# Fitting a minibinder to the strand and helix of a dehydratase

A phenylalanine sits on a loop of 3-dehydroquinate dehydratase from Campylobacter jejuni subsp. jejuni serotype O:6, between a β-strand and the helix beside it. That ring, strand and helix formed the site for a 66-residue minibinder. All the structures and binding effects described here came from computation, not from measurement.

Target sequence: MKIMIIQGPNVNMLGVREVGIYGAMKMEEIHEQMKLAASQNNVELDFFQSNFEGEIVDKIQECLGTVDGIIINAAGYTHTSVAIRDAIAAVALPTIEVHISNVYRREEFRQKSLIAPVCSGTIVGFGPFGYHLALMGIIQICEQIKNLRAMQQAQQTNK

Starting binder: GLTMSEPEEDEDGYINITINAEVTLKSGETLYMQAHFFLKDLSPARGTARNIFELIRDAIQREFYN

Co-folded model of the target and the binder:
């Protein structure tokens, strides 16, 4: 099982600024903790961060046929990007949206997610721990999809 | 506190899991946190939904309450 972790604009600045909103943990530290949890479940992780909408779209498209699911923190693009939303819908992979802060307690324009309607789940306000919750959730979703496919194949071969 | 809905199938066939957590830090600040899952592609999904619910609940309890 392989899961892609996509980090949007400014997530690479975690632990550097706005520590009162986002906490002190750096993006690389979050990724190392996720790798540890994933290895305990025989799950391989890939990581990608970009400030550019088009690069995020391209990365999502590359996930088709290469990974089993996506965890995404699209950051500011969560609230504006139809392009990212449509890319997630097009690849149709299980996707969980994560926000470190509770976006519903911030500016009004952050309170709507264009990404959430195309995701299998949303997680907000848990800080860096939200990525761990997303990993646990997406592993279960992807394992169930594999089990359903295996059952369908067995039914086709057991005439 | 920690409030959770039982997994529930909506009219579109999605099984919904909603976990809301409210934690008061030592600073006195209260955090409001939410995890929500939609499990349409996991039919018959009730066993998987229960597994996700229990795993997420236990993880939140360990991190924030224990």
């Amino acid at each position: 099982m392989k899961i892609m972790i996509i980090q949007g604009p400014n997530v690479n600045m975690l632990g550097v600024r706005e520590v009162g909103i986002y906490g002190a943990m750096k993006m690389e530290e979050i990724h190392e903790q996720m790798k540890l949890a994933a290895s305990q479940n025989n799950v391989e992780l890939d990581f990608f961060q970009s400030n550019f909408e088009g690069e995020i779209v391209d990365k999502i498209q590359e996930c088709l046929g290469t990974v089993d699911g996506i965890i995404i923190n699209a950051a500011g693009y969560t609230h504006t990007s139809v392009a990212i939303r449509d890319a997630i819908a097009a690849v149709a992979l299980p996707t969980i949206e994560v926000h470190i802060s509770n976006v519903y307690r911030r500016e009004e324009f952050r309170q709507k997610s264009l990404i959430a309607p195309v995701c299998s789940g949303t997680i907000v306000g848990f800080g860096p721990f939200g990525y761990h919750l997303a990993l646990m959730g997406i592993i279960q979703i992807c394992e169930q999809i594999k089990n359903l496919r295996a059952m369908q194949q067995a039914q086709q071969t057991n005439k | 506190g920690l409030t959770m809905s039982e997994p529930e199938e909506d009219e579109d066939g999605y099984i919904n899991i909603t976990i809301n957590a409210e934690v008061t830090l030592k600073s006195g600040e209260t955090l409001y946190m939410q995890a929500h899952f939609f499990l349409k592609d996991l039919s018959p999904a009730r066993g998987t939904a229960r597994n996700i619910f229990e795993l997420i609940r236990d993880a939140i309890q360990r991190e924030f309450y224990n």

In the starting model, the binder's fourth strand paired with the target's strand, with Q34, H36 and F38 making backbone hydrogen bonds to target V124, T122 and S120. The binder's helix lay along the target's helix, and several binder side chains gathered around that phenylalanine, F126.

Each mutant was made from the best design so far, called the parent. Residues numbered up to 66 are the binder's, and all higher numbers are the target's.

## 1. F37A

The F37A mutant was built from the starting design, and it was predicted to be the weaker binder. On the binder's fourth strand, F37 had rested against target I96, I123 and G137, a nonpolar patch where sheet meets helix. With alanine, the binder could not be placed reliably. A methyl group probably left too much of that space empty.

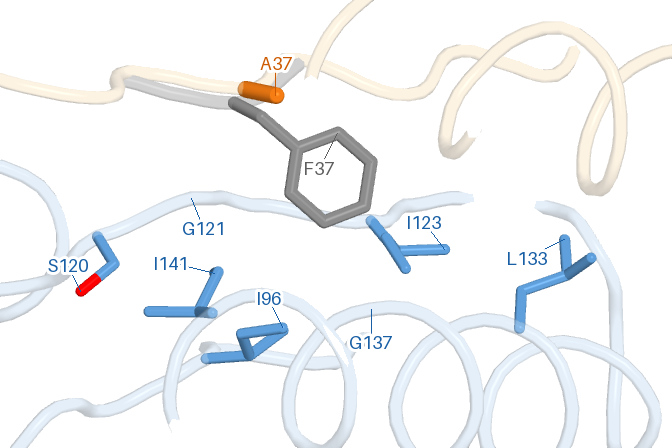
F37A beside target I96, I123 and G137, with the old side chain in gray, the new one in orange and target residues in blue. Only one of the repeated predictions is pictured each time, with dashes for its possible hydrogen bonds; the text goes by what most predictions agree on, which may be fewer bonds.

## 2. P44I

With P44I, the binder ranked far above the parent in predicted binding. P44, early in the binder's helix, had only grazed target Q144 and L148, whereas isoleucine settled against I141, Q144 and I145. Its branched hydrocarbon side chain plausibly suited the isoleucines of the target helix better than the compact proline ring did.

The whole binder also shifted. F38 gained contact with target C119 and G121, and L39 with S120, while A21 left F126 and F37 drew back from I96 and G137. This mutant became the parent.

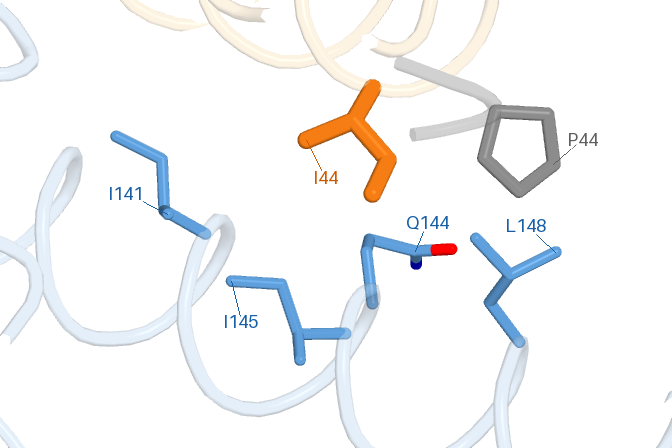
P44I near target I141, Q144, I145 and L148, with the old binder laid onto the new pose.

## 3. T48N

Relative to the parent, T48N made the predicted interaction much weaker. T48, a helical turn beyond I44, had sat against target G137 and I141. Asparagine kept only I141, and I44 lost its own contact with that residue, although F37 picked up G121. Glycine lets a neighbouring helix come close, and the short, branched threonine may have fitted there better than a more polar amide. T48 stayed.

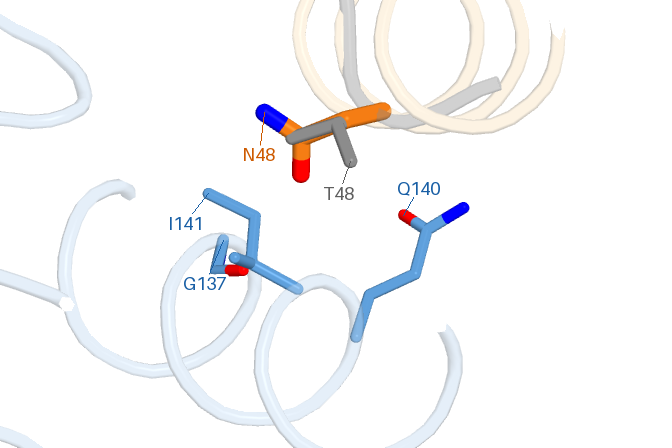
T48N with target G137, Q140 and I141.

## 4. F37Q

Modelled in complex with the target, the F37Q mutant appeared to be a much weaker binder. In the parent's shifted pose, F37 only brushed target I96, S120, G121 and I141. Glutamine stayed loosely near S120 and G121 but reached neither isoleucine. A21 regained F126, but the binder's helix lost contacts from I44 to I141, T48 to G137 and I52 to M136. The ring, which was kept, may have helped seat that helix by filling the nonpolar space beside it.

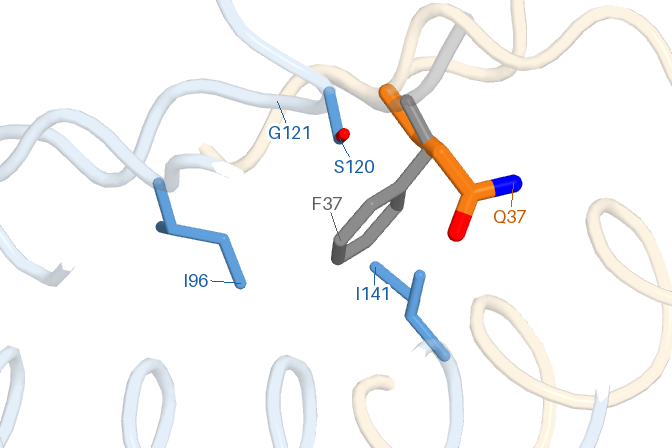
F37Q with target I96, S120, G121 and I141.

## 5. A35N

Built from the same parent, A35N was predicted to be by far the weaker binder. A35 lay in the middle of the pairing strand, in light contact with target T122, I123 and F126. The mutant gave no dependable pose, so its contacts could not be read. Strand side chains alternate in direction, which should put position 35 on the same nonpolar face as M33 and F37, probably a poor place for a larger, polar group. Alanine was retained.

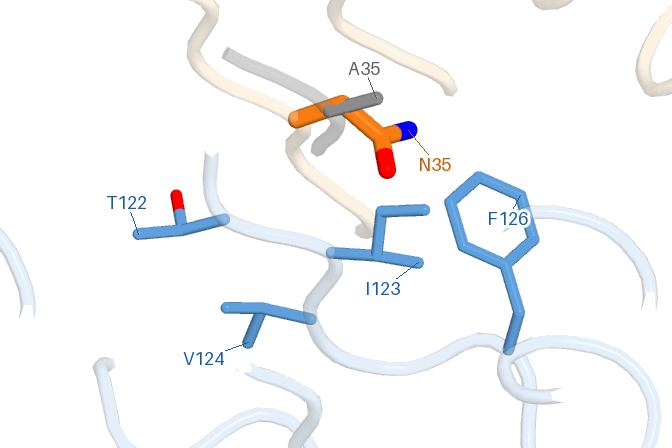
A35N alongside target T122, I123, V124 and F126.

## 6. L39Y

With L39Y, predicted binding fell far below that of the parent. At the end of the pairing strand, L39 had bridged target S120 and I141. Tyrosine kept S120 but met I145 in place of I141, and neighbouring F38 lost G121. The long, rigid ring seemingly could not tuck in where leucine had, and the substitution was dropped.

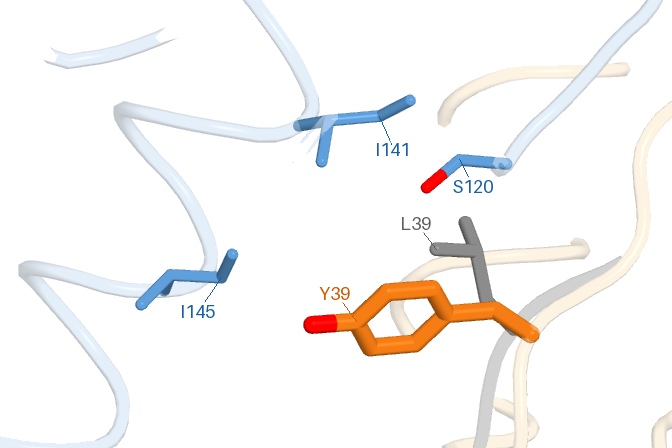
L39Y with target S120, I141 and I145.

## 7. L39N

Compared with the parent, L39N greatly weakened the computed interaction. Asparagine held neither S120 nor I141 and found no other lasting partner. A new contact between binder Y32 and target R105 did not make up the loss. Since asparagine is close to leucine in size, this result and the tyrosine together suggested that position 39 needed both nonpolar character and a suitable shape. L39 remained.

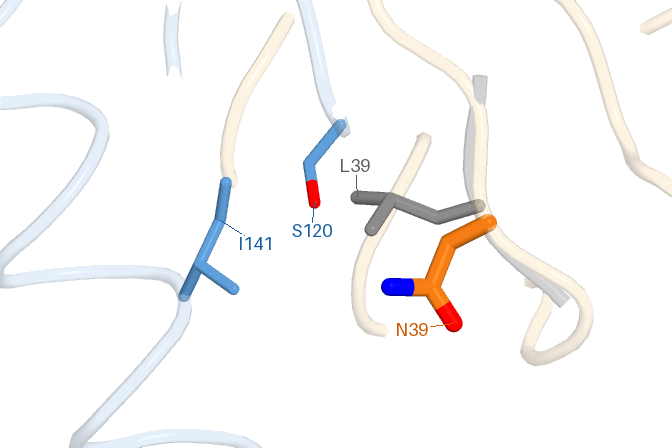
L39N with target S120 and I141.

## 8. M33I

In the modelled complex, M33I looked like a weaker binder than the parent. M33, near the start of the pairing strand, had lain across target G125 and F126. Isoleucine touched only F126, and F38 lost G121 farther along. Both side chains are nonpolar, so shape was the likelier cause: flexible, unbranched methionine can stretch over a glycine that the shorter isoleucine may miss. Methionine was kept.

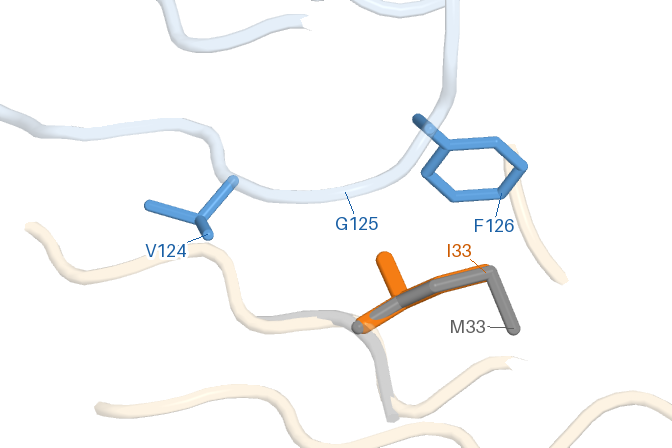
M33I beside target V124, G125 and F126.

## 9. D41A

The D41A mutant was predicted to bind much more weakly than its parent. D41, in the loop between the binder's pairing strand and helix, had only skimmed target L148, and alanine made no stable contact. The binder shifted, so that Y32 met target R105 and F37 met I96 and I123, while L39 lost S120 and I44 lost I141 and I145.

The aspartate's own contact did not explain so large an effect. It may have supported the loop's shape, as aspartates near the start of a helix often do. D41 stayed.

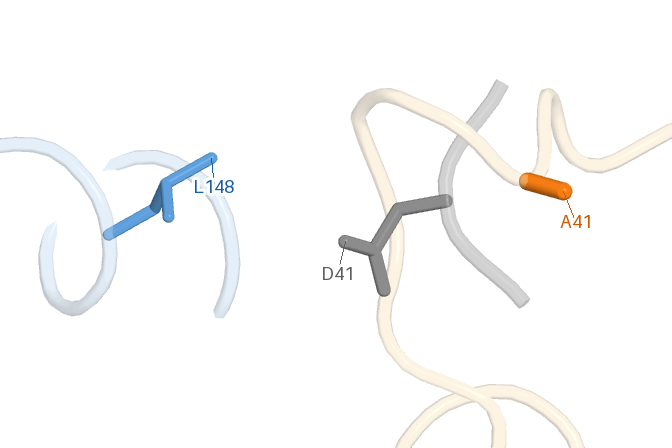
D41A near target L148.

## 10. F37V

With F37V, the binder ranked below the parent in expected binding. Valine remained lightly in touch with target S120 and G121 but fell short of I96 and I141. F38 also lost C119 and G121, and I52 lost L133. Valine is nonpolar and well suited to strands, so those traits alone were apparently not enough. Alanine, glutamine and valine all lacked the large nonpolar surface of phenylalanine, which kept its place.

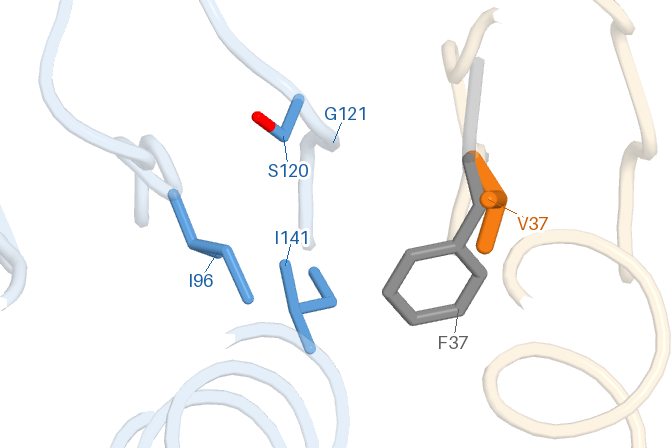
F37V with target I96, S120, G121 and I141.

## 11. H36N

Relative to the parent, H36N made the predicted interaction neither stronger nor weaker. Asparagine preserved the strand's backbone hydrogen bond to target T122 and added a side-chain bond to the same residue, while F38 lost C119 and G121. The gain and loss may have cancelled, or the new bond may have been worth little more than a bond to water. The parent was unchanged.

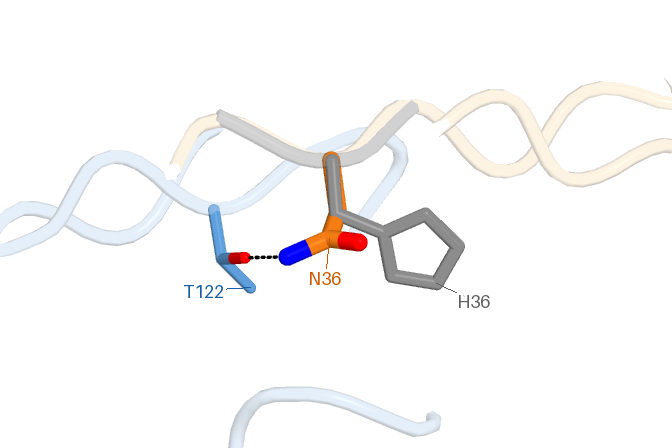
H36N opposite target T122.

## 12. F38R

Modelled with the target, F38R appeared to be a stronger binder than the parent. F38 had spread over target A116, C119, S120 and G121. Arginine gave up that packing, kept the backbone pairing with S120 and formed a hydrogen bond to the backbone of P117. Loops often leave carbonyl oxygens exposed, so a long hydrogen-bond donor plausibly suited this one better than an aromatic ring. F38R joined P44I in the new parent.

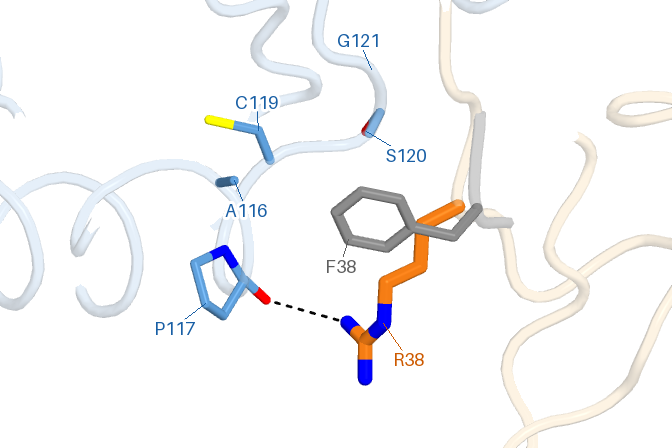
F38R with target A116, P117, C119, S120 and G121.

## 13. T48R

The T48R mutant was built from this new parent and was predicted to be much the weaker binder. Arginine kept threonine's contacts with target G137 and I141, leaned on Q140, and hydrogen bonded to both its side chain and its backbone. However, I44 lost I141 and I145, and the backbone of G47 lost its bond to Q140. As with asparagine, a larger residue here came at the expense of I44, suggesting that the helices had little room to spare. Threonine stayed.

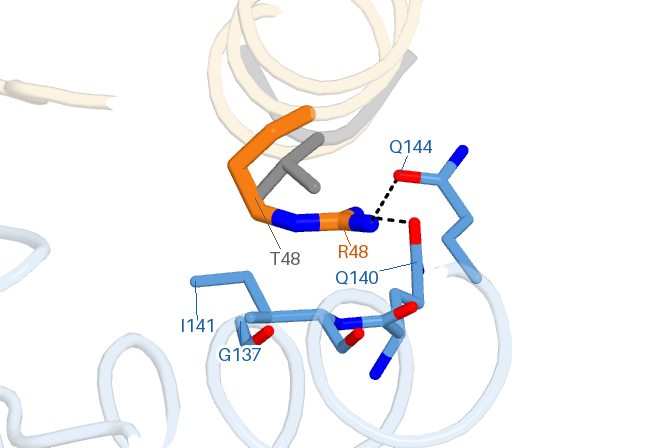
T48R with target G137, Q140, I141 and Q144.

## 14. R46L

With R46L, the binder ranked alongside the parent in predicted binding. Neither arginine nor leucine at this helix position made a lasting contact with the target, which probably explained why removing a charge mattered so little. The substitution was not carried forward.

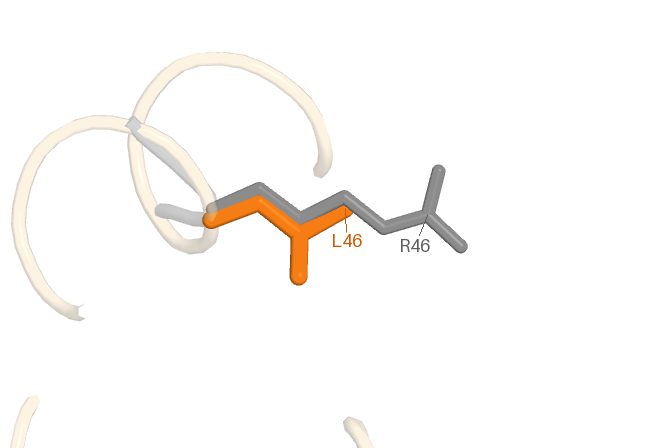
R46L on the binder, with no target residue close enough to be drawn.

## 15. A59V

Against the parent, A59V left the computed interaction about as strong as before. A59, toward the far end of the binder's helix, touched target F129, and valine did the same. The extra methyl groups were tolerated but reached no new partner, and the parent stood.

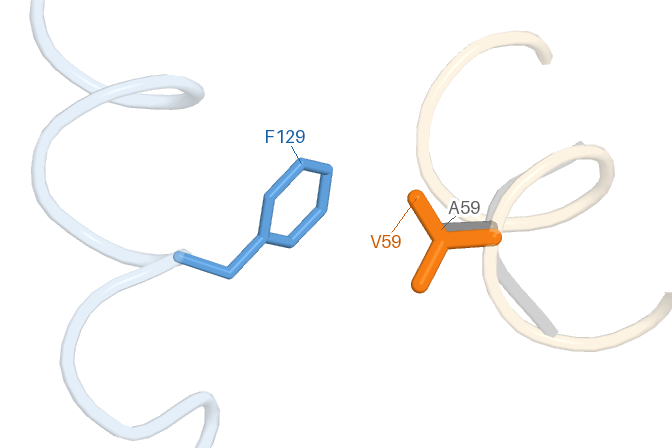
A59V beside target F129.

## 16. A59W

The A59W mutant, modelled on the target, seemed to bind more strongly than the parent. Where alanine had met only F129, tryptophan lay against both F126 and F129. Its broad indole ring could apparently span these phenylalanines, covering aromatic surface beyond the reach of alanine or valine. A59W was added to the parent.

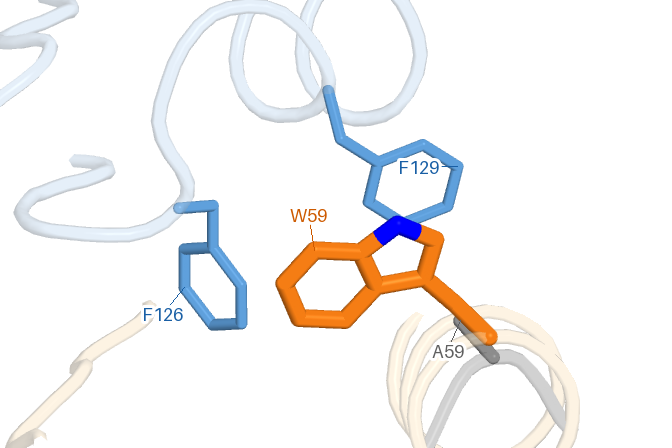
A59W with target F126 and F129.

## 17. H36Y

Built from the updated parent, H36Y was predicted to be neither stronger nor weaker. Tyrosine maintained the backbone bond to target T122 and also laid its ring against that residue, while D41 lost contact with L148. Histidine, asparagine and tyrosine all fared alike against their parents or as part of them, suggesting that this position contributed mainly through its backbone. H36 was retained.

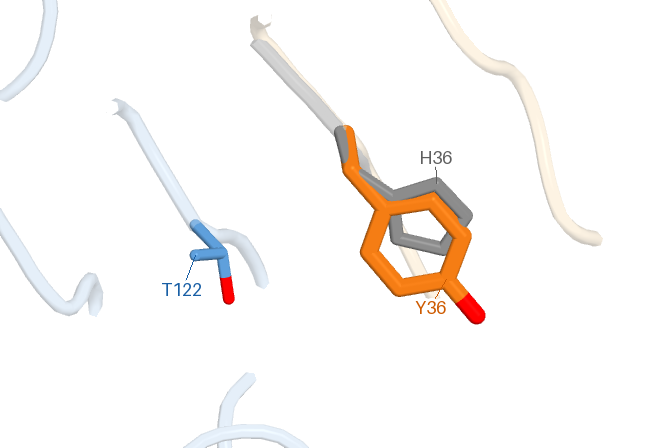
H36Y opposite target T122.

## 18. G47S

With G47S, expected binding was about level with the parent's. The backbone of G47, in the binder's helix, already hydrogen bonded to target Q140. Serine kept that bond and added side-chain bonds to Q140 and Q144. Bonds to flexible glutamines may gain little, because they displace water and restrict motion. The substitution was not adopted.

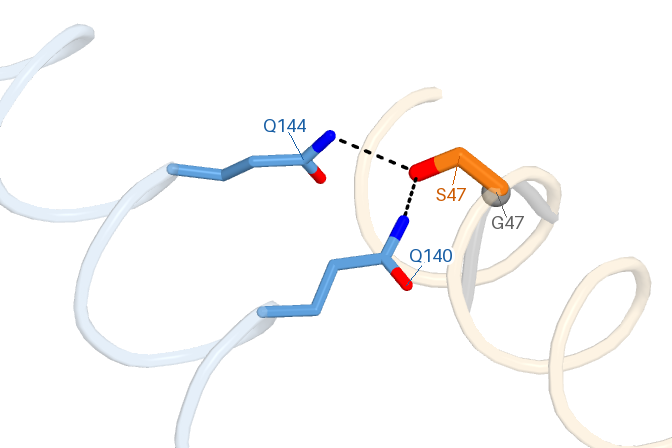
G47S with target Q140 and Q144.

## What this target wants from a binder

The best design was P44I+F38R+A59W, which ranked far above the start in predicted binding and had a confidently modelled interface.

Final binder: GLTMSEPEEDEDGYINITINAEVTLKSGETLYMQAHFRLKDLSIARGTARNIFELIRDWIQREFYN

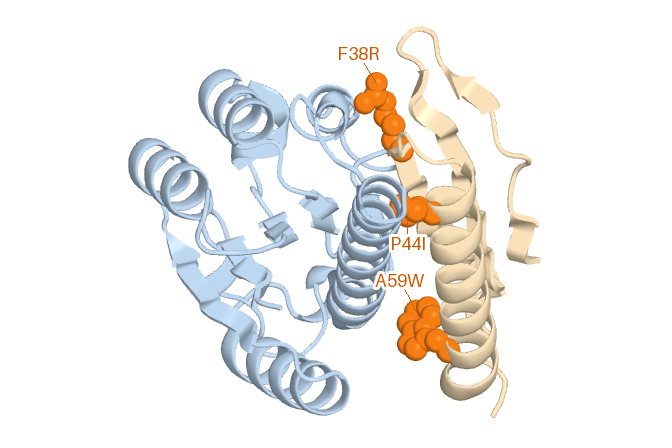
The whole final complex, with the target in pale blue, the binder in pale orange and the side chains that differ from the start as orange spheres.

The predictions favored a binder that paired a strand with target S120, T122 and V124 through the backbones of positions 38, 36 and 34, and covered the target helix with nonpolar residues such as I52, L55 and I56. The largest gain came from a branched nonpolar side chain at 44, against target I141 and I145. The models also preferred arginine at 38, reaching the backbone of P117, and a large aromatic at 59, spanning F126 and F129.

Around those positions, they favored flexible methionine at 33, small alanine at 35, phenylalanine at 37, leucine at 39, aspartate in the loop at 41 and compact threonine at 48. They disfavored polar amides at 35, 37 and 39, smaller residues at 37, tyrosine at 39 and larger polar residues at 48. Positions 36, 46 and 47 tolerated the substitutions tried but gained nothing from them. Extra hydrogen bonds did not reliably improve predicted binding, and every mutant that pulled I44 away from target I141 ranked far below its parent.